Interviewer: On one helix of the plasmid stabilization protein from Streptomyces, an arginine sits among leucines and valines, a positive charge in greasy company. The binder facing it is a nanobody. Both chains are numbered sequentially, so the nanobody numbers follow no antibody scheme.
Target sequence: MHGPTSPARPRSRIVWETAALEAAARFLRDDLAGVRLLVESADLLPCGPRPAGTAAYGSPDVRRMHAGRYRLLYRVTAEGDTGGTAITVLHVGRIA
Starting nanobody: EVQLVESGGGLVQPGGSLRLSCAASGGTSSSYLTGWFRQAPGKEREFVAAILSSSGSTAYADSVKGRFTISADNSKNTAYLQMNSLKPEDTAVYYCAKIFTTSDSDWGQGTLVTVSS

Predicted complex (target, then binder):
Amino acid sequence: MHGPTSPARPRSRIVWETAALEAAARFLRDDLAGVRLLVESADLLPCGPRPAGTAAYGSPDVRRMHAGRYRLLYRVTAEGDTGGTAITVLHVGRIA
Amino acid sequence: EVQLVESGGGLVQPGGSLRLSCAASGGTSSSYLTGWFRQAPGKEREFVAAILSSSGSTAYADSVKGRFTISADNSKNTAYLQMNSLKPEDTAVYYCAKIFTTSDSDWGQGTLVTVSS
Repeated sequence: MHGPTSPARPRSRIVWETAALEAAARFLRDDLAGVRLLVESADLLPCGPRPAGTAAYGSPDVRRMHAGRYRLLYRVTAEGDTGGTAITVLHVGRIA
Repeated sequence: EVQLVESGGGLVQPGGSLRLSCAASGGTSSSYLTGWFRQAPGKEREFVAAILSSSGSTAYADSVKGRFTISADNSKNTAYLQMNSLKPEDTAVYYCAKIFTTSDSDWGQGTLVTVSS
């Protein structure tokens, strides 16, 4: 059973918690290319919150993503009745 | 290749205000993440503030919260740091770094802020 599936305007967004953004900005000092990859990868999450290669982390709504040498933790929240997705970036760390 | 130019520094009295600008030159059309850093004599370069242009998310060092405000004008490829209630401890050379959608940039030469009575 499949009804019409063309929602007019799903509203998806991404917000970074202060600590996560501060960490990413600090990595700018010595790794501009790596931080670009991290931020570009995160910007795809509102449109596809569970990309292949990501994993649940602790609770059902928190996920872990790797982008190059960085690990990003984020929360996925449904946005009411619009069908949109809110992404909250909780933490950024450097793997190596 | 993109060059960053910091400007707006100068000598001000304690309690005064300055607005720093970080402009990109060399033809790029947008920036994504801008960070401001500062380096005082005898100290390491430290984080001051950052803004993600796509979401408007911001972050500030504890020492500047409530006094400094970072903003961006993406149509001008320029980020600003409004510095209010300046203290002598804010004296430093201020640097910006930007990530662009199509290119990277190097550090600029910085702009000197001196807060002294």
How does the nanobody meet that arginine?

Designer: The arginine is the target's Arg36, and the binder's Asp104, in CDR3, forms a salt bridge with it. Nearby, the binder's Ile99 packs against the target's Leu28, Leu32, Val35 and Arg36. From CDR1, Tyr32 lies on Val39 and Asp43, and Leu33 on Leu28. From CDR2, Leu52 and Ser57 meet Trp16 on a strand, while Ala59 covers Leu21 and Glu22. Framework Phe47 adds Glu22, Ala25 and Arg26. All of this, and every outcome we discuss, is computed from predicted structures and scored at the interface; nothing is measured.

Interviewer: Start with three replacements together: tyrosine in place of Ser55 in CDR2, and tyrosine in place of Ile99 and leucine in place of Thr101 in CDR3. Is binding to the target predicted to get worse or better?

Designer: Worse, most likely, so the template stays as it was. Ser55 only grazes the target's Ile14, and Thr101 only grazes Glu40, but Ile99 is well packed. The variant has no reliably predicted placement, so its new contacts can't be read. Tyrosine's extra bulk at 99 may crowd the greasy patch, though the three changes aren't separated.

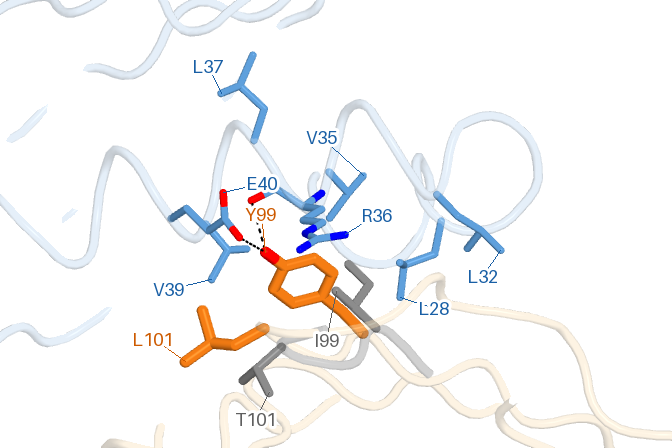
Tyrosine in place of Ile99 and leucine in place of Thr101, with old side chains gray, new ones orange and target residues, including Leu28, Leu32, Val35 and Arg36, blue. Dashes in these pictures mark polar contacts in a single prediction; the text follows the consensus of the predictions, so the two can differ.

Interviewer: Could tyrosine in place of Ser103, in CDR3, boost binding to the target?

Designer: No, it is predicted to weaken binding, and the template is kept. Ser103 lies at the edge of the target's Arg36, touching it only lightly, and Tyr103 does no more. The contacts don't explain the drop. One inference is that a large ring brings bulk here without earning any new packing.

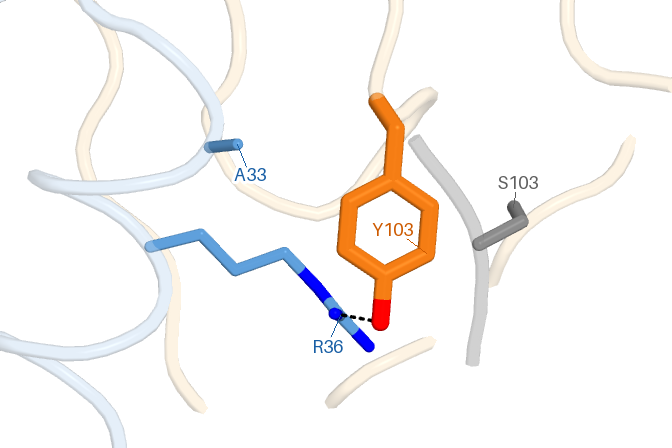
Tyrosine in place of Ser103, with the old binder laid onto the new pose and the target's Ala33 and Arg36 drawn.

Interviewer: Same position, different chemistry: aspartate in place of Ser103. In what direction, if any, would it move binding?

Designer: No direction; it is predicted to stay put, and the template doesn't change. An acid near the target's Arg36 sounds attractive, since the charges are opposite. But Asp103 touches Arg36 as lightly as the serine does, and Asp104 already pairs with that arginine, so a second acid may have little to add.

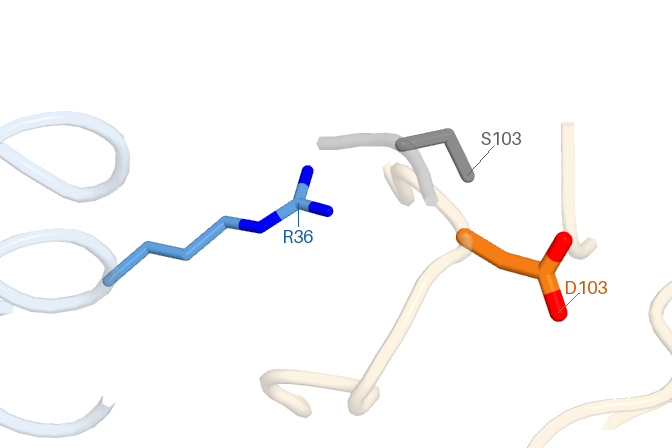
Aspartate in place of Ser103, near the target's Arg36.

Interviewer: Next, aspartate in place of Ser54 in CDR2, with aspartate in place of Phe100 and alanine in place of Ser105 in CDR3. Gain, loss or no change?

Designer: No change expected, and the template stands. Ser54 sits lightly beside the target's Asp43. Asp54 packs against the target's Arg11 but also brings a negative charge close to Asp43, so attraction and repulsion may offset each other. Positions 100 and 105 keep their slight contacts with Arg36 and Leu32. With three changes at once, the parts can't be told apart.

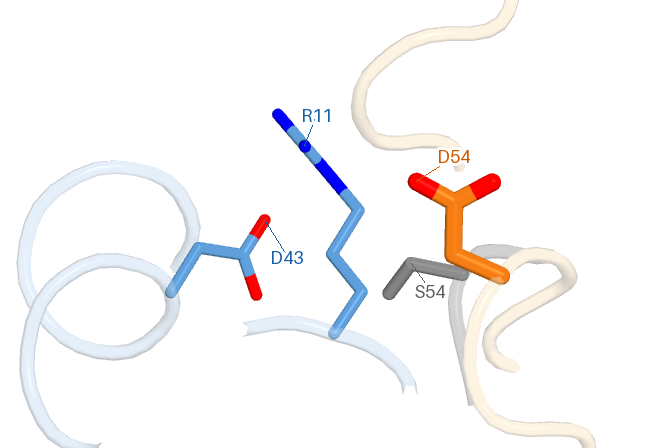
Aspartate in place of Ser54, with the target's Arg11 and Asp43.

Interviewer: Now the opposite charge there: arginine in place of Ser54, alone. Is predicted binding worse or better?

Designer: Better, most likely, and this variant becomes the template. The listed contact hardly differs: serine and arginine both touch the target's Asp43 only lightly. The plausible reason is charge, since a positive side chain beside a negative one should be favorable even without close packing.

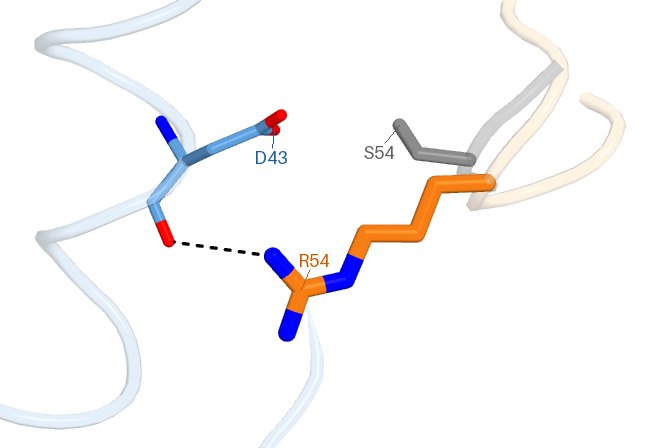
Arginine in place of Ser54, near the target's Asp43.

Interviewer: With Arg54 in the template, could valine in place of Ile99 boost binding?

Designer: No, binding is expected to stay level, and the template is unchanged. Ile99 packs on the target's Leu28, Leu32 and Arg36; Val99 keeps Leu32 and Arg36 but gives up Leu28. A backbone hydrogen bond from the binder's Phe100 to Arg36 also disappears. Valine is slightly smaller but still greasy, which may be why the cost doesn't show.

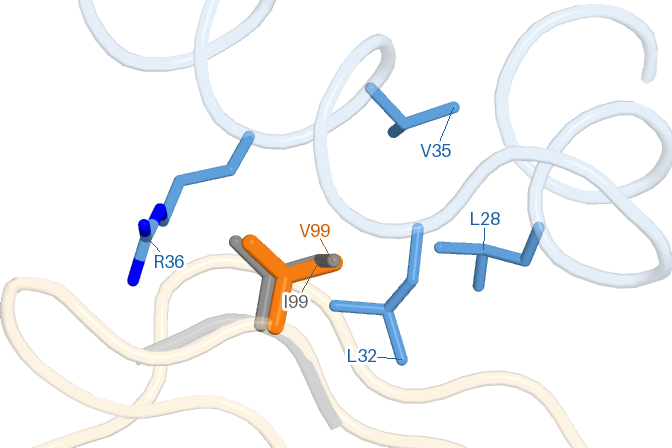
Valine in place of Ile99, with the target's Leu28, Leu32, Val35 and Arg36.

Interviewer: In what direction, if any, would glycine in place of Ser55 in CDR2 move binding?

Designer: None, by the prediction; the template holds. Ser55 just brushes the target's Ile14, and Gly55 has no steady contact at all. Removing a small side chain that does so little probably leaves little to lose.

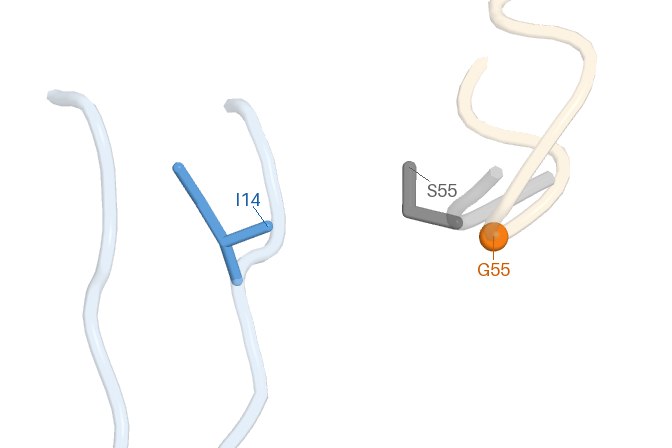
Glycine in place of Ser55, near the target's Ile14.

Interviewer: Gain, loss or no change from serine in place of Phe100 in CDR3?

Designer: No change expected, so the template remains. Residue 100 reaches the target's Arg36 through a backbone hydrogen bond, and Ser100 keeps it, which suggests the aromatic ring isn't needed for that contact. The salt bridge between the binder's Asp104 and Arg36 is missing from this model, though, and the contacts don't explain why that costs nothing visible.

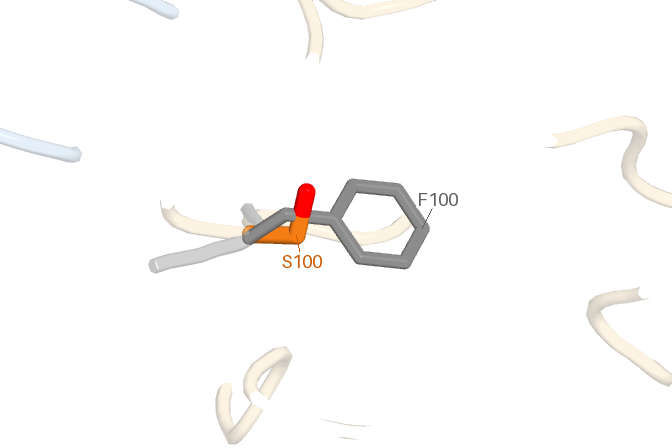
Serine in place of Phe100, where no target residue is close enough to be drawn.

Interviewer: Another trio: asparagine in place of Tyr32 in CDR1, proline in place of Thr58 in CDR2, and aspartate in place of Ser103 in CDR3. Worse or better, by the prediction?

Designer: Worse, most likely, and the template is kept. Tyr32 packs on the target's Val39 and Glu40; Asn32 keeps Val39 and gains a hydrogen bond to Asp43. Pro58 touches Thr18 and Leu21 as lightly as threonine did. Backbone hydrogen bonds to Arg36 from positions 103 and 100 are lost, as are Ser57's side-chain bond to the backbone of Trp16 and Phe47's packing on Glu22. One new polar contact may not repay all that, but no single replacement can be blamed.

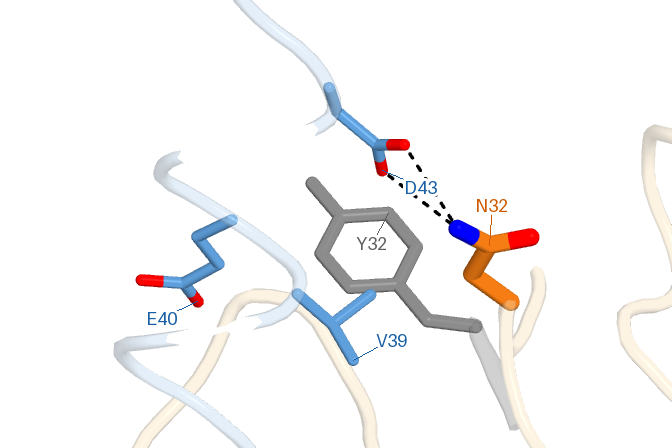
Asparagine in place of Tyr32, with the target's Val39, Glu40 and Asp43.

Interviewer: Could arginine in place of Leu33, in CDR1, boost binding?

Designer: No, it is predicted to weaken binding by a wide margin, and the template stays. Leu33 packs on the target's Leu28. With Arg33 the model finds no dependable placement, so there are no new contacts to interpret. A long, charged side chain is probably a poor match for a spot lined by leucine.

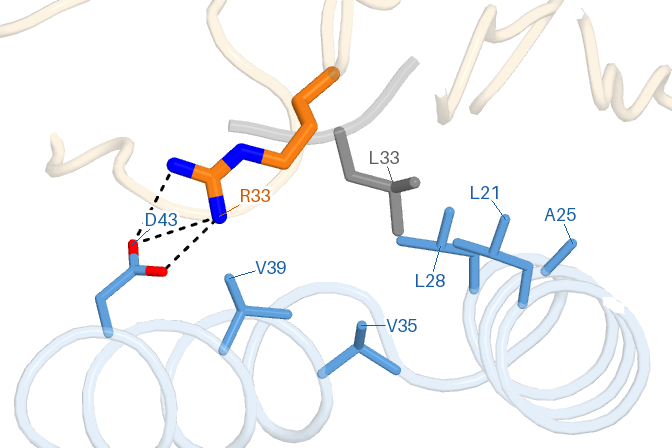
Arginine in place of Leu33, with the target's Leu21, Ala25, Leu28, Val35, Val39 and Asp43.

Interviewer: In what direction, if any, would serine in place of Ala50, in CDR2, move binding?

Designer: Downward, by the prediction, so the template is kept. Ala50 packs on the target's Leu21. Ser50 makes only slight contact with Leu21 and Ala25. The likely reason is polarity: a hydroxyl gains little from greasy neighbors.

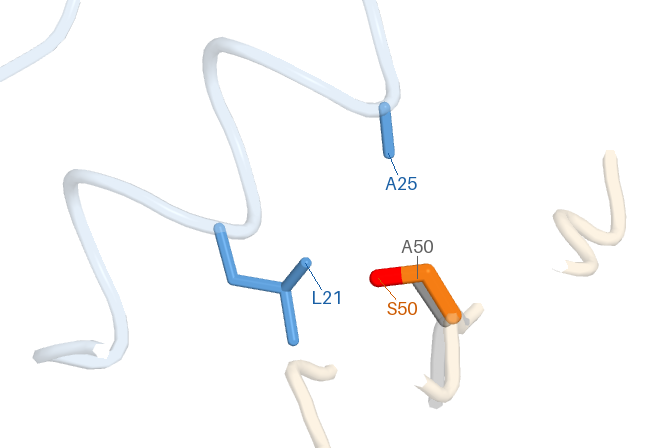
Serine in place of Ala50, with the target's Leu21 and Ala25.

Interviewer: Gain, loss or no change from leucine in place of Tyr32, in CDR1?

Designer: Gain, and a large one in the prediction; Leu32 joins Arg54 in the template. Leucine packs on the same target residues as tyrosine, Val39 and Glu40. The differences are around it: the binder's Leu52 and Ile99 now reach Val39, and Ser55 packs on Ile14. Ile99 loses Leu28, and Phe100 loses its backbone hydrogen bond to Arg36. A smaller, fully greasy side chain may let its neighbors close in around Val39.

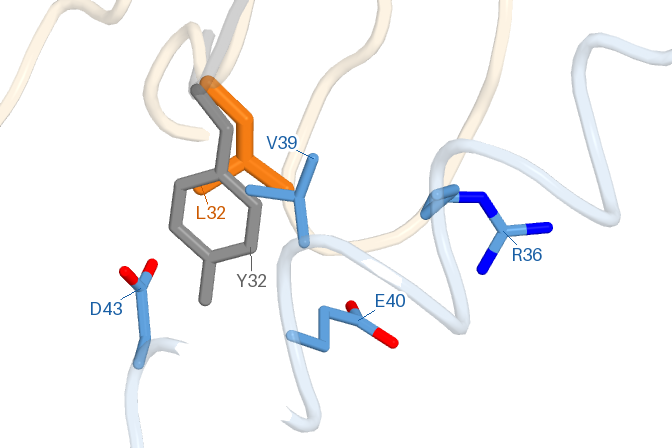
Leucine in place of Tyr32, with the target's Arg36, Val39, Glu40 and Asp43.

Interviewer: On that template, serine in place of Ala59 in CDR2: is binding predicted to get worse or better?

Designer: Most likely neither, and the template doesn't move. Ala59 packs on the target's Thr18, Leu21 and Glu22. Ser59 keeps all three and adds a side-chain hydrogen bond to the backbone of Thr18. The benefit may be offset by the cost of burying a polar group.

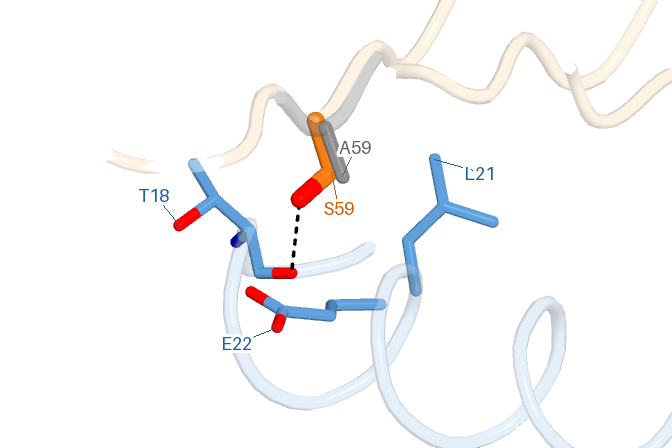
Serine in place of Ala59, with the target's Thr18, Leu21 and Glu22.

Interviewer: Could methionine in place of Leu32 boost binding?

Designer: No, binding is expected to stay level, and Leu32 remains in the template. Methionine is also greasy and of similar size, and it packs on the same Val39 and Glu40 of the target. Elsewhere the contacts trade: positions 100 and 101 gain backbone hydrogen bonds to Arg36 and Ile99 regains Leu28, but Ile99 loses Val35 and Val39, and Arg54 loses a salt bridge with Asp43.

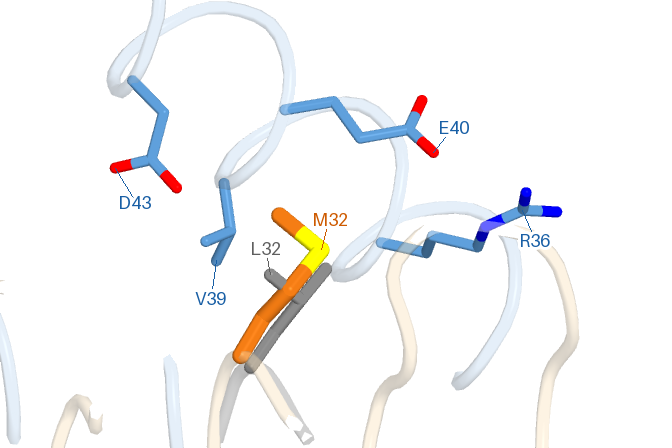
Methionine in place of Leu32, with the target's Arg36, Val39, Glu40 and Asp43.

Interviewer: Three together again: tyrosine in place of Leu52 in CDR2, plus glutamate in place of Ser103 and glycine in place of Ser105 in CDR3. In what direction, if any, would binding move?

Designer: Upward, by the prediction, and all three enter the template. Leu52 packs on the target's Trp16, Leu21 and Val39. Tyr52 keeps those, adds Ile14 and Asp43, and hydrogen-bonds to Asp43. Glu103 and Gly105 touch Arg36 and Leu32 as lightly as the serines did. Arg54 swaps its salt bridge with Asp43 for a side-chain hydrogen bond to that residue's backbone. Tyrosine's ring and hydroxyl suit this mixed patch, but the gain belongs to the trio, since nothing here isolates Tyr52.

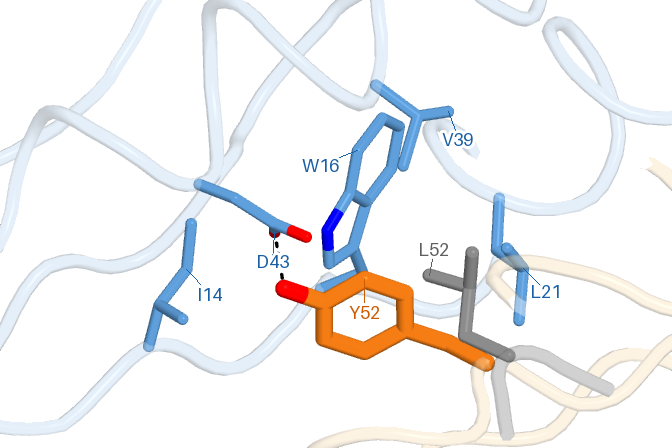
Tyrosine in place of Leu52, with the target's Ile14, Trp16, Leu21, Val39 and Asp43.

Interviewer: Gain, loss or no change from aspartate in place of Ile99, isoleucine in place of Phe100 and leucine in place of Asp106, all in CDR3?

Designer: Loss, by the prediction, so the template stays. Ile99 packs on the target's Leu32, Val35, Arg36 and Val39; Asp99 keeps only Arg36, with a backbone hydrogen bond to it. Ile100 loses the backbone bond that Phe100 made to Arg36, and Leu106 gives up a slight contact with Leu32. Trading a greasy side chain for a charged one among leucine and valines is a plausible cause, though the three came together.

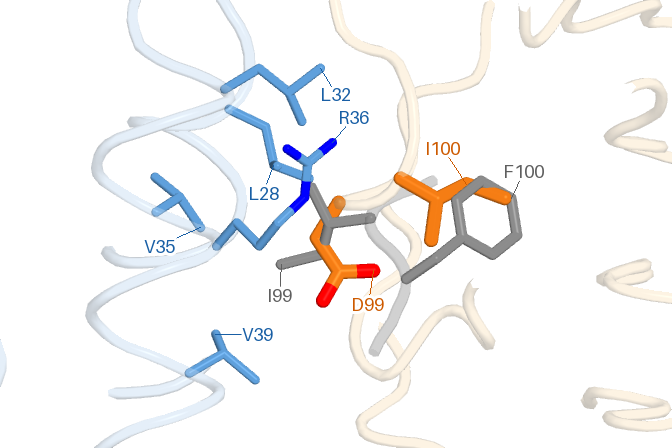
Aspartate in place of Ile99 and isoleucine in place of Phe100, with the target's Leu28, Leu32, Val35, Arg36 and Val39.

Interviewer: Now isoleucine in place of Leu32 and alanine in place of Leu33 in CDR1, with tyrosine in place of Ser57 in CDR2. Worse or better?

Designer: Far worse, most likely, and the template is kept. Leu32 packs on the target's Val39, Leu33 on Leu21 and Leu28, and Ser57 on Trp16, whose backbone its side chain also hydrogen-bonds. The variant has no trustworthy pose, so its contacts can't be compared. Alanine's smaller surface and tyrosine's bulk could each hurt; the prediction doesn't say which does.

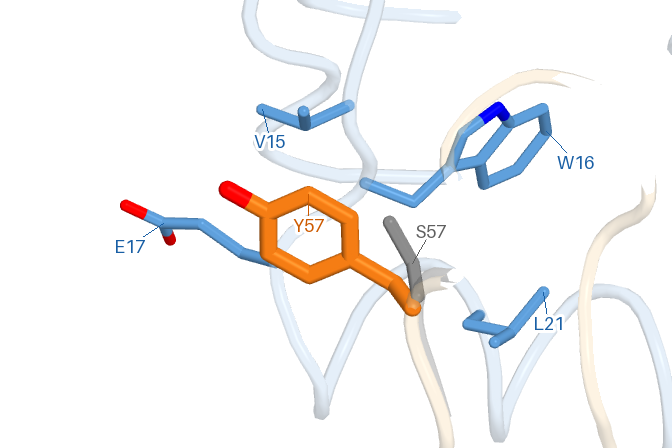
Tyrosine in place of Ser57, with the variant laid onto the earlier design's pose and the target's Val15, Trp16, Glu17 and Leu21 drawn.

Interviewer: Could isoleucine in place of Tyr52, glycine in place of Thr102 and serine in place of Glu103 boost binding?

Designer: No, binding is expected to stay level, and the template stands. Ile52 keeps the target's Trp16 and Leu21 but loses Ile14, Val39 and Asp43, including the hydrogen bond. In exchange, Gly102 makes a backbone hydrogen bond to Glu40, and Arg54 regains its salt bridge with Asp43. Ser103 still only skims Arg36. These gains may balance the losses, so Tyr52's wide contact looks useful but not clearly essential.

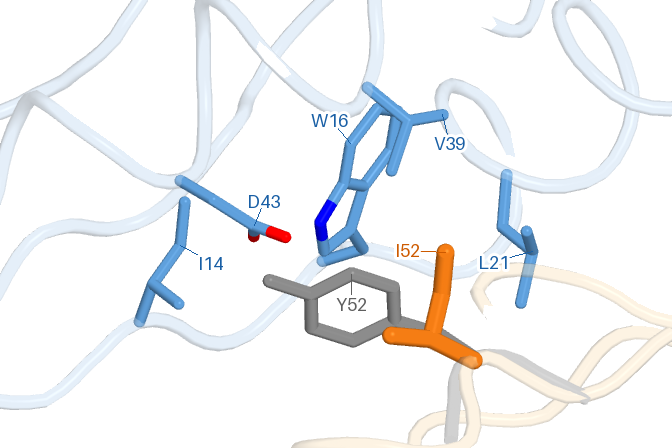
Isoleucine in place of Tyr52, with the target's Ile14, Trp16, Leu21, Val39 and Asp43.

Interviewer: And tyrosine in place of Leu33, alone: in what direction, if any, would binding move?

Designer: Sharply downward, by the prediction, so the template is unchanged. The contact list alone would suggest otherwise. Tyr33 keeps the target's Leu21 and Leu28, adds Ala25, and its side chain hydrogen-bonds to the backbone of Leu21 and Ala25. Yet Phe47 loses Arg26, Tyr52 loses Val39 and Arg54 loses Ile14. The added bulk may disturb its neighbors, but the contacts don't settle it.

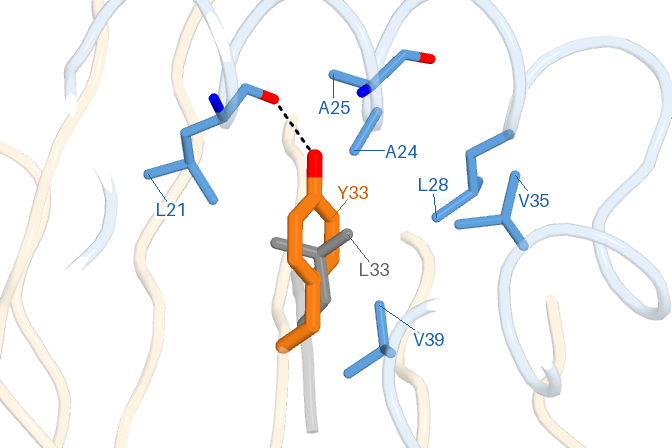
Tyrosine in place of Leu33, with the target's Leu21, Ala24, Ala25, Leu28, Val35 and Val39.

Interviewer: So which design is the best overall?

Designer: The template as it now stands, with Leu32, Tyr52, Arg54, Glu103 and Gly105. It is predicted to bind far better than the starting nanobody, and its modelled interface is confident. Whether it really binds is unknown.
Final design: EVQLVESGGGLVQPGGSLRLSCAASGGTSSSLLTGWFRQAPGKEREFVAAIYSRSGSTAYADSVKGRFTISADNSKNTAYLQMNSLKPEDTAVYYCAKIFTTEDGDWGQGTLVTVSS

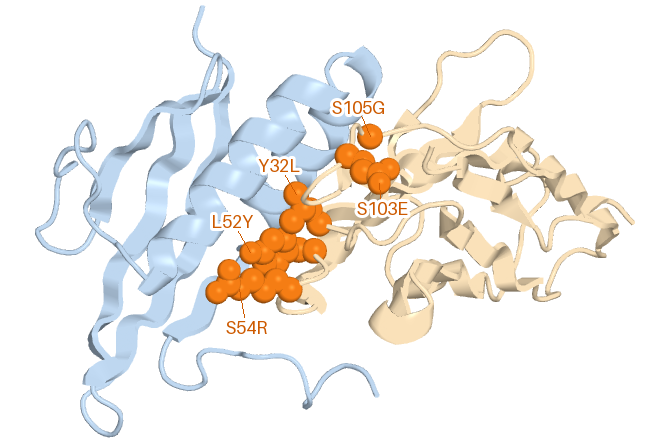
The whole final complex, with the target pale blue, the binder pale orange and the side chains that differ from the start shown as orange spheres.

Interviewer: What, then, does this target want from a binder?

Designer: The predictions favor a greasy center with charges placed around it. At position 33, facing the target's Leu21 and Leu28, they favor leucine: arginine and tyrosine each look far worse alone, and alanine appears only in a failed trio. At 32, beside Val39, leucine or methionine serves better than tyrosine. At 99, isoleucine or valine suits the leucine and valine patch; tyrosine and aspartate appear only in losing groups, so the case against them is less certain. At 50, small, nonpolar alanine is favored over serine, while 59 tolerates either.

Charge matters at the rim. Arginine at 54 suits the target's Asp43. Asp104 pairs with Arg36, though one variant lost that bridge without a visible penalty. At 103, serine and aspartate look equivalent and glutamate is tolerated, but tyrosine is best avoided. At 52, tyrosine reaches from Ile14 to Asp43, yet its own contribution stays unproven. Ser57 holds the backbone of Trp16 and is worth keeping, with the caution that its only replacement came alongside two others.

The broader lesson is that more contacts don't guarantee a better prediction: Tyr33 gains several and still falls far behind.